Designing a minibinder against an Ig-like domain-containing protein

The target is an Ig-like domain-containing protein from Rhodobacterales, and the sequence shown may be a single domain of it.

Target sequence: MFKLFLTAAALALPTLATADVTPFKTPSGNIECYIGTGEGPPDLTCTIHQFSGTPNVPRPASCNGPWGHTYILLARGRVRMECGGPGGKNTAPGVDVAPYGVSADWGGISCHSARTGLRCQNADGHGFHLSRRNLGVF

The starting binder, an 88-residue minibinder: MVSAREVEEAIRSAYEENENVVLHLDDGKIEVEVLGPRPERKLIVVKTRRGTYTYPPGPSALDEVYELIADADVTRIEVIPRAVYEVR

In silico complex, binder last:
Amino acid sequence: MFKLFLTAAALALPTLATADVTPFKTPSGNIECYIGTGEGPPDLTCTIHQFSGTPNVPRPASCNGPWGHTYILLARGRVRMECGGPGGKNTAPGVDVAPYGVSADWGGISCHSARTGLRCQNADGHGFHLSRRNLGVF
Amino acid sequence: MVSAREVEEAIRSAYEENENVVLHLDDGKIEVEVLGPRPERKLIVVKTRRGTYTYPPGPSALDEVYELIADADVTRIEVIPRAVYEVR
Repeated sequence: MFKLFLTAAALALPTLATADVTPFKTPSGNIECYIGTGEGPPDLTCTIHQFSGTPNVPRPASCNGPWGHTYILLARGRVRMECGGPGGKNTAPGVDVAPYGVSADWGGISCHSARTGLRCQNADGHGFHLSRRNLGVF
Repeated sequence: MVSAREVEEAIRSAYEENENVVLHLDDGKIEVEVLGPRPERKLIVVKTRRGTYTYPPGPSALDEVYELIADADVTRIEVIPRAVYEVR
């Protein structure tokens, strides 16, 4: 999925779109994402496993678990965050790696992978930048 | 010891309610994660010591998960609600 959008293939076949959810990760594996496509606008859920920085979004009073690990982005609207820890890493073989310097666009959500972090945004310009030192929602 | 029926019921309920489940074993755990904000793309990811198993979206994935974990000796089920906050 991620690599298919990088090839600039303009061949638009009128296919029966099915829901599909594809994992991808940054080169270190510290940030793992699931991108949902088909049957409507895209959605993205990303988890950063380890960080030393402080999220720019303060912990809600009602969050009694770890804060700053999981970020949810729809094709429109503001970022959502989950209260709680990240769980284990995805150890499945063949999870796509988003190389540094590479971008992808899923028609409403785009991401850019860089040594400075993973930056994703939606059609409204809302999004996040995740790295070990900087956890920013915009 | 938790019965297989109790485990399956917990996983089905978590799938329906968008919750995660940790199945505790004597020597480890199995994490069952329900991913995706949209019902038509709801994904189950099962993380075990042997590896991570991802199933296509849809409720038929539950039968595959039940078979994957059928031989696990579960000692405790932990249900983890997913508390989601819109950033303002």

The site on the target spans strand residues, including V21, Y34, D43, I72 and R80 to E82, and the loops around P41, P60 and G88. All structures described here, and every gain, loss or neutral effect, are computed rather than measured.

Each variant is made from the parent sequence, the best design so far, and compared with it. Mutations are always in the binder.

1. Q: Loop residue R41 lies against target V21, G36 and T37, hydrogen-bonds to the backbone of T37, G40 and P41, and forms a salt bridge with D43. What does R41->N do?

A: Predicted affinity is lower. N41 touches target G36 and D43 and hydrogen-bonds to D43, but the salt bridge and backbone bonds disappear. A short, neutral amide probably cannot replace arginine's reach and charge.

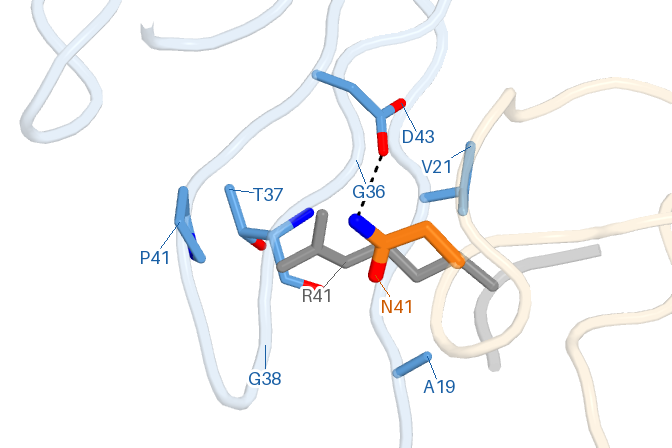
R41->N, with the old side chain in gray, the new one in orange, and target residues including G36, T37, P41 and D43 in blue. These views use one predicted model apiece and draw its polar contacts as dashes; some don't hold up in repeat predictions, and the text doesn't count them.

2. Q: R82, in a binder loop, forms a salt bridge with target E82. How does R82->M fare?

A: The mutation is predicted to be deleterious. Methionine rests against target E82 without pairing with its charge, and binder V84 loses its contact with that glutamate. The positive charge appears to be useful here.

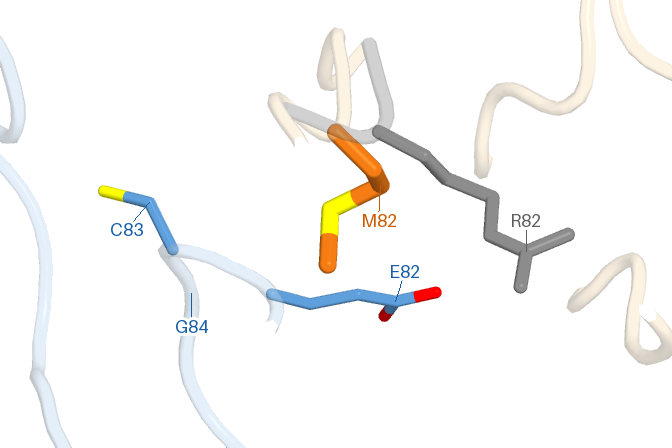
R82->M beside target E82, C83 and G84.

3. Q: Loop residue E40 only grazes target A19. What follows from E40->D?

A: The change is predicted to be neutral and is not carried forward. D40 has no stable partner on the target, and binder R41 loses its bond to the target G40 backbone. Shortening an acid at the margin of the interface seems to matter little.

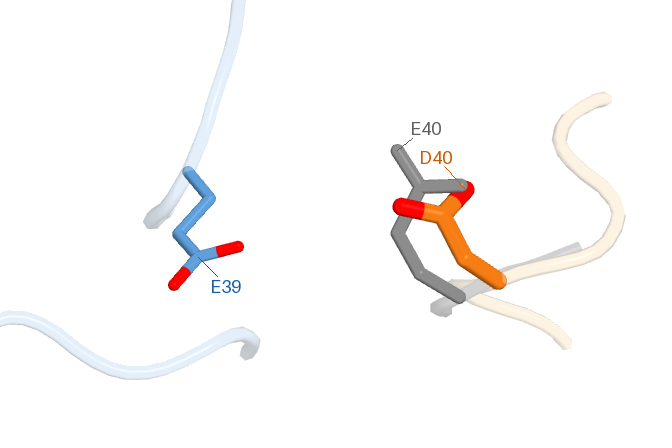
E40->D with target E39.

4. Q: T52, on binder strand 4, sits against target N90, T91 and A92 and hydrogen-bonds with T91. What is the effect of T52->N?

A: Predicted affinity is about the same, so the parent sequence stays. N52 instead touches target G87 and G88 and bonds to the backbone of P86 and G88. Binder T54 gains a hydrogen bond to target Y34, while binder E31 and K47 lose theirs to target G88. The rearranged contacts may roughly cancel.

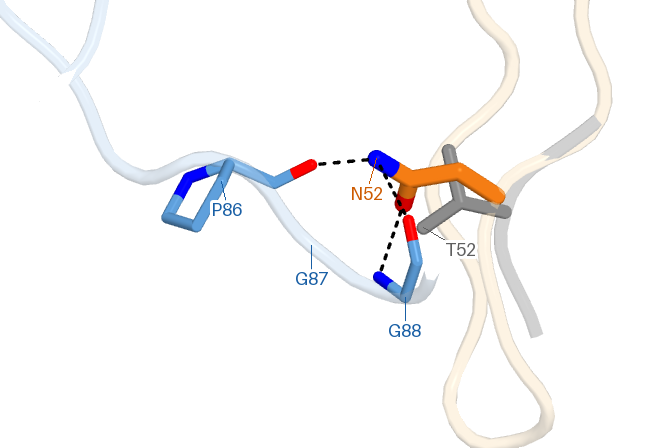
T52->N near target P86, G87 and G88, with the old binder laid onto the new pose.

5. Q: Y85, on strand 6, nestles against target P60, C63 and W67, hydrogen-bonds to S62, and pairs backbone to backbone with M81. What happens with Y85->L?

A: The variant is predicted to bind more weakly. Leucine keeps target P60, W67 and the M81 backbone bond, but loses C63 and S62. It probably fills this pocket less fully, and its side chain cannot hydrogen-bond.

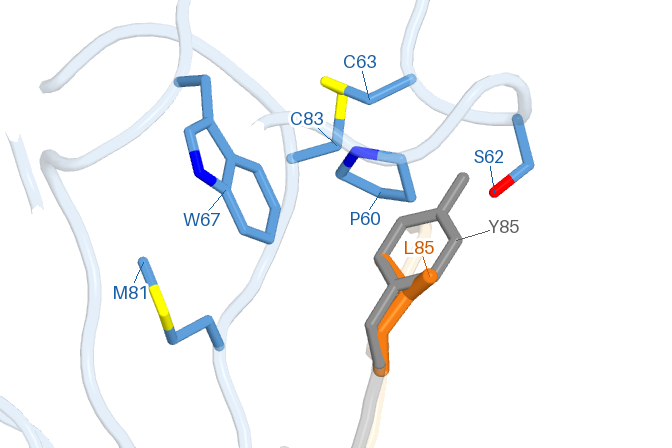
Y85->L among target P60, S62, C63, W67 and M81.

6. Q: The same tyrosine has its ring against target P60, C63 and W67 and a hydrogen bond to S62. What does Y85->F do?

A: This is a predicted loss. F85 contacts target P60, W67 and C83 and retains the M81 backbone bond, but no longer engages S62 or C63. Phenylalanine lacks only the hydroxyl, which suggests that the pocket favors that group as well as nonpolar bulk.

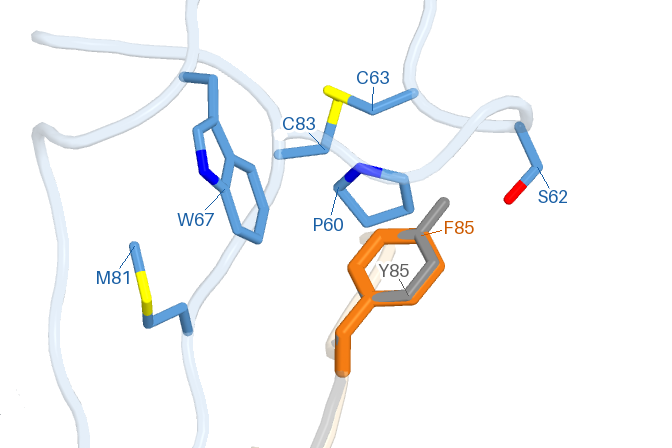
Y85->F among target P60, S62, C63, W67 and C83.

7. Q: Loop residue P37 touches target D43, I72 and L74, while binder R41 holds target D43 and the nearby backbone. How does P37->R/R41->K compare?

A: It is inferior by the score. R37 touches target I72 and forms a salt bridge with E82. K41 contacts target A19 and T37 and bonds to the backbone of T37 and G38, but has no bridge to D43. That missing bridge may contribute, although neither mutation is tested alone.

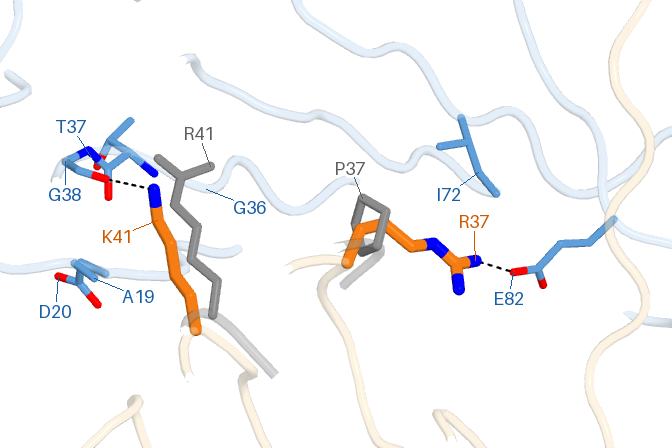
P37->R/R41->K with target A19, T37, G38, I72 and E82.

8. Q: Binder E40 just brushes target A19, and binder Y85 occupies the pocket of target P60, C63 and W67. What comes of E40->D/Y85->R?

A: Predicted affinity is far lower, and the binder cannot be placed reliably enough to assign contacts. Since E40->D alone is neutral, Y85->R is the likelier cause, perhaps because it brings a charge into a largely nonpolar pocket.

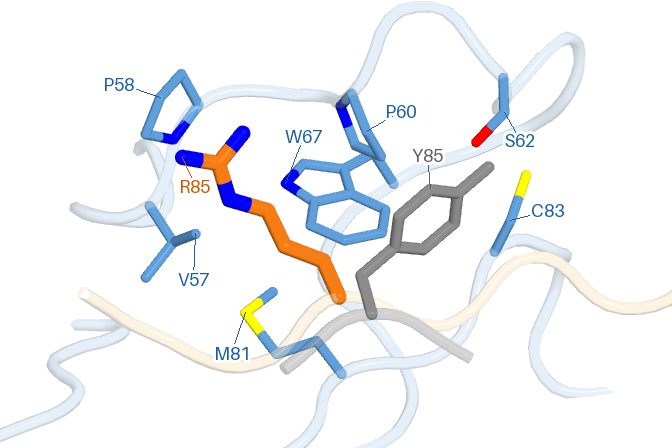
Y85->R with target residues including P60, S62, W67 and M81.

9. Q: Binder R41 pairs with target D43, and binder T52 lies along target N90 to A92. What does R41->E/T52->W do?

A: The result is a large predicted loss, with no trustworthy model of the complex. Glutamate could be repelled by target D43, and tryptophan could crowd the target loop around T91. Their separate effects are unknown.

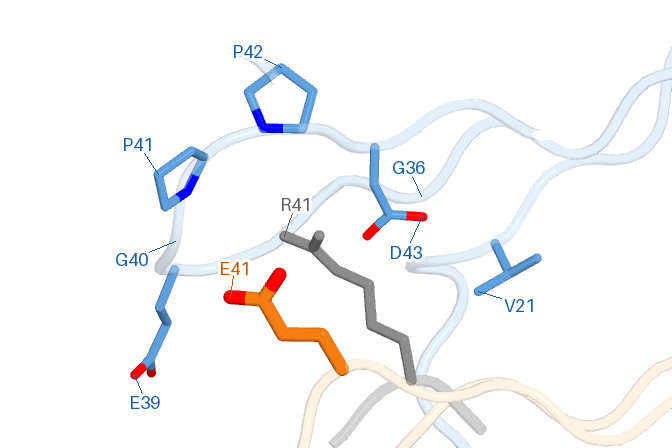
R41->E with target residues including E39, G40, P41 and D43.

10. Q: K47, on strand 3, rests on target G88 and K89 and hydrogen-bonds to the G88 backbone. How does K47->Y fare?

A: It is predicted to be neutral and is not kept. Tyrosine preserves both packing contacts without the hydrogen bond. Either that bond contributes little, or the ring's surface makes up for it.

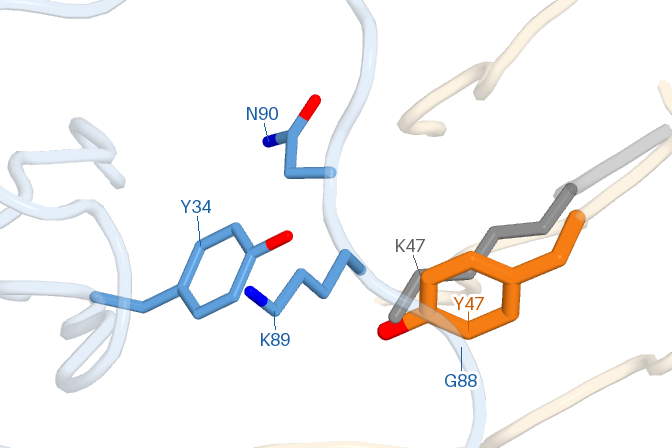
K47->Y beside target Y34, G88, K89 and N90.

11. Q: V84, on strand 6, contacts target I72, R80 and E82. What is the effect of V84->Y?

A: The variant is predicted to bind more weakly. Y84 still meets target R80 and E82 but loses I72. Compact, beta-branched valine probably fits this spot better, and it also suits a strand.

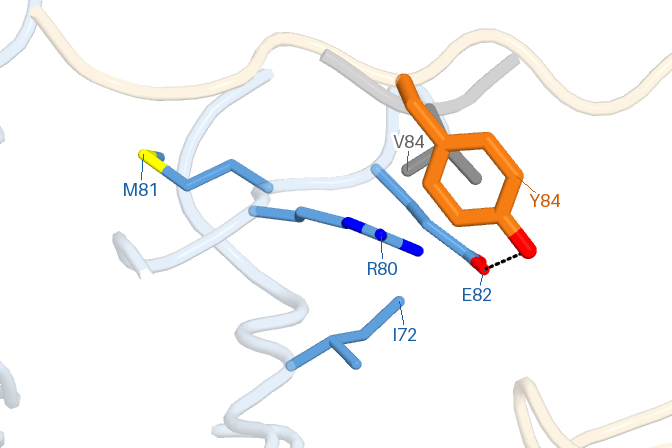
V84->Y with target I72, R80, M81 and E82.

12. Q: Loop residue R38 hydrogen-bonds to the backbone of target P41 and leans on D43. What happens with R38->W?

A: The mutation is predicted to be deleterious. Tryptophan gives up both contacts and only skims target R80, while binder R41 loses its bond to the target T37 backbone. A bulky ring seems a poor substitute for a flexible cation beside this acidic patch.

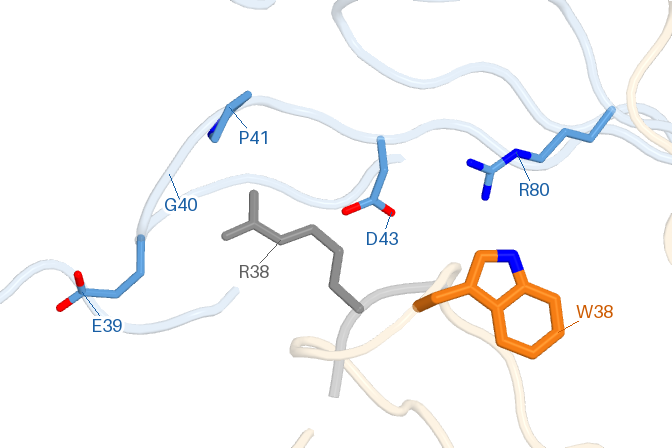
R38->W near target E39, P41, D43 and R80.

13. Q: E33, on strand 2, makes only glancing contact with target P86, G87 and G88. What follows from E33->I?

A: Predicted affinity is lower. I33 makes no lasting target contact. Binder K47 stops packing against target K89, while binder T52 gains a bond to that residue's backbone. These small shifts do not clearly explain the result.

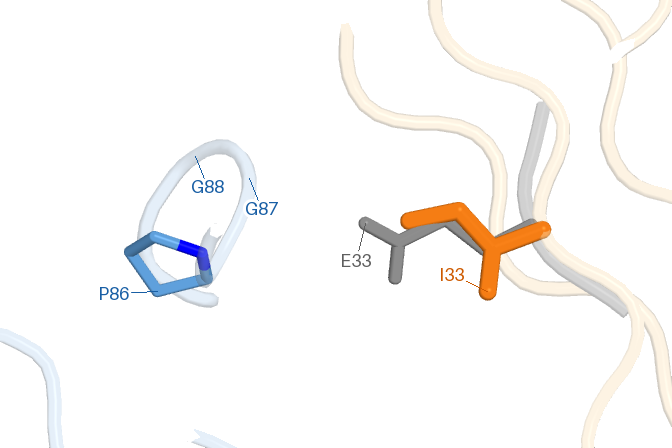
E33->I beside target P86, G87 and G88.

14. Q: L35, also on strand 2, lies against target Y34. What does L35->F do?

A: It brings a large predicted gain and becomes the parent sequence. F35 reaches target T45 as well as Y34. Binder R41 and P57 now touch target D20, and binder R82 adds packing against target E82. Binder P37 loses target I72 and L74, and R41 loses its bond to the target T37 backbone. The larger, flat ring probably covers the target's strand surface better and may shift how the binder sits.

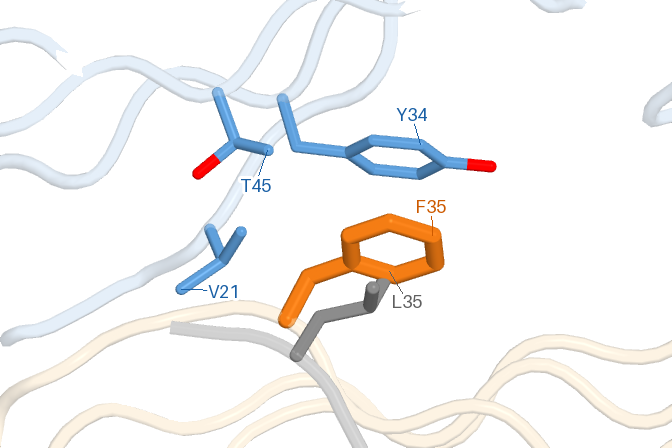
L35->F with target V21, Y34 and T45.

15. Q: In this parent sequence, R41 touches target A19, D20, G36 and T37, bonds to the backbone of G38 and P41, and bridges to D43. Binder K47 still engages target G88 and K89. How does R41->Q/K47->T fare?

A: It is far inferior by the score and is dropped. No dependable binding arrangement emerges. Losing arginine fits the other predicted losses involving position 41, but the shorter threonine at 47 may also contribute.

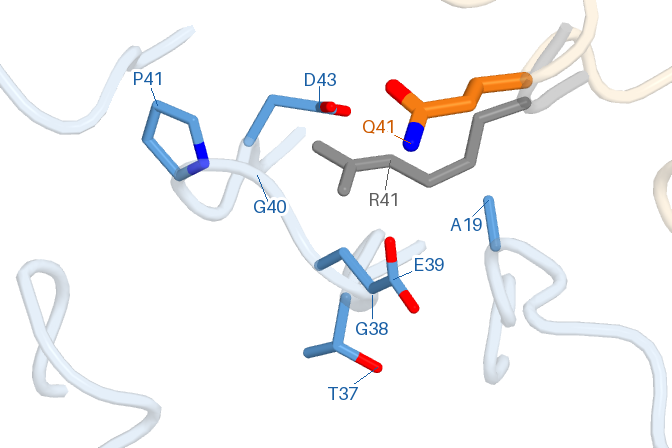
R41->Q with target residues including T37, G38, P41 and D43.

16. Q: Binder K47 lies on target G88 and K89 and bonds to the G88 backbone, while T54, on binder strand 4, scarcely reaches target N90 and A92. What comes of K47->W/T54->Q?

A: The variant is predicted to bind more tightly, and both mutations are kept. W47 covers target G88 and K89 and bonds to the K89 backbone. Q54 hydrogen-bonds to target N90 and rests on A92. Binder V45 and P57 gain contacts with target N90 and V21, respectively, while binder E31 and T52 each lose a bond to the target backbone. The larger side chains may grip this loop more fully, but neither mutation can take the credit alone.

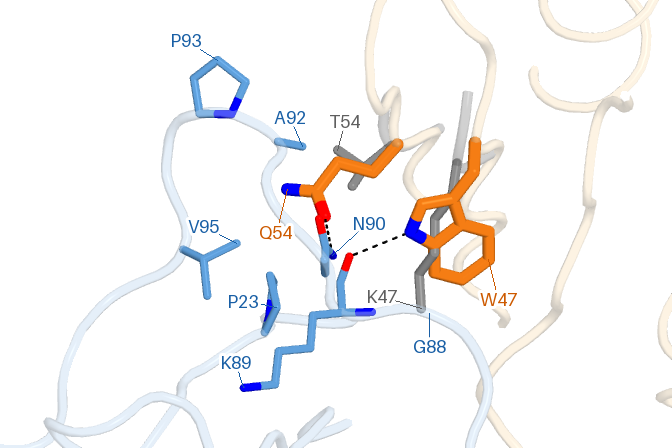
K47->W/T54->Q with target residues including G88, K89, N90 and A92.

The best design overall carries L35->F/K47->W/T54->Q. It is far superior to the starting binder by the score, and its interface is modelled with confidence.

Final sequence: MVSAREVEEAIRSAYEENENVVLHLDDGKIEVEVFGPRPERKLIVVWTRRGTYQYPPGPSALDEVYELIADADVTRIEVIPRAVYEVR

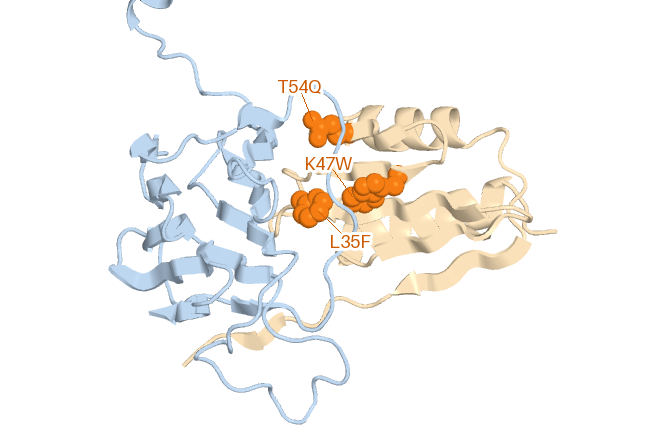
The whole final complex, with the target in pale blue, the binder in pale orange, and side chains that differ from the start as orange spheres.

What does this target want from a binder? The predictions favor phenylalanine at binder position 35, against target Y34, which is the only gain traced to a single mutation. Along the target loop from G88 to A92, they favor binder W47 and Q54 together, combining packing with hydrogen bonds. Binder position 52 accepts threonine or asparagine, at least in the starting design.

The predictions also favor keeping the binder's arginines near acidic parts of the target: R41 at target D43 and the adjoining backbone, R38 beside the same loop, and R82 at target E82. Near the binder's C-terminus, A83, Y85 and V87 pair their backbones with target C83, M81 and V79. There the preference is for compact valine at 84 and for tyrosine at 85, with its ring by target P60 and W67 and its hydroxyl at S62.

The predictions argue against replacing binder R41, since every variant that does so fares worse, alone or in combination. They also disfavor removing the hydroxyl or adding a charge at binder position 85, large aromatics at 38 or 84, methionine at 82, and isoleucine at 33.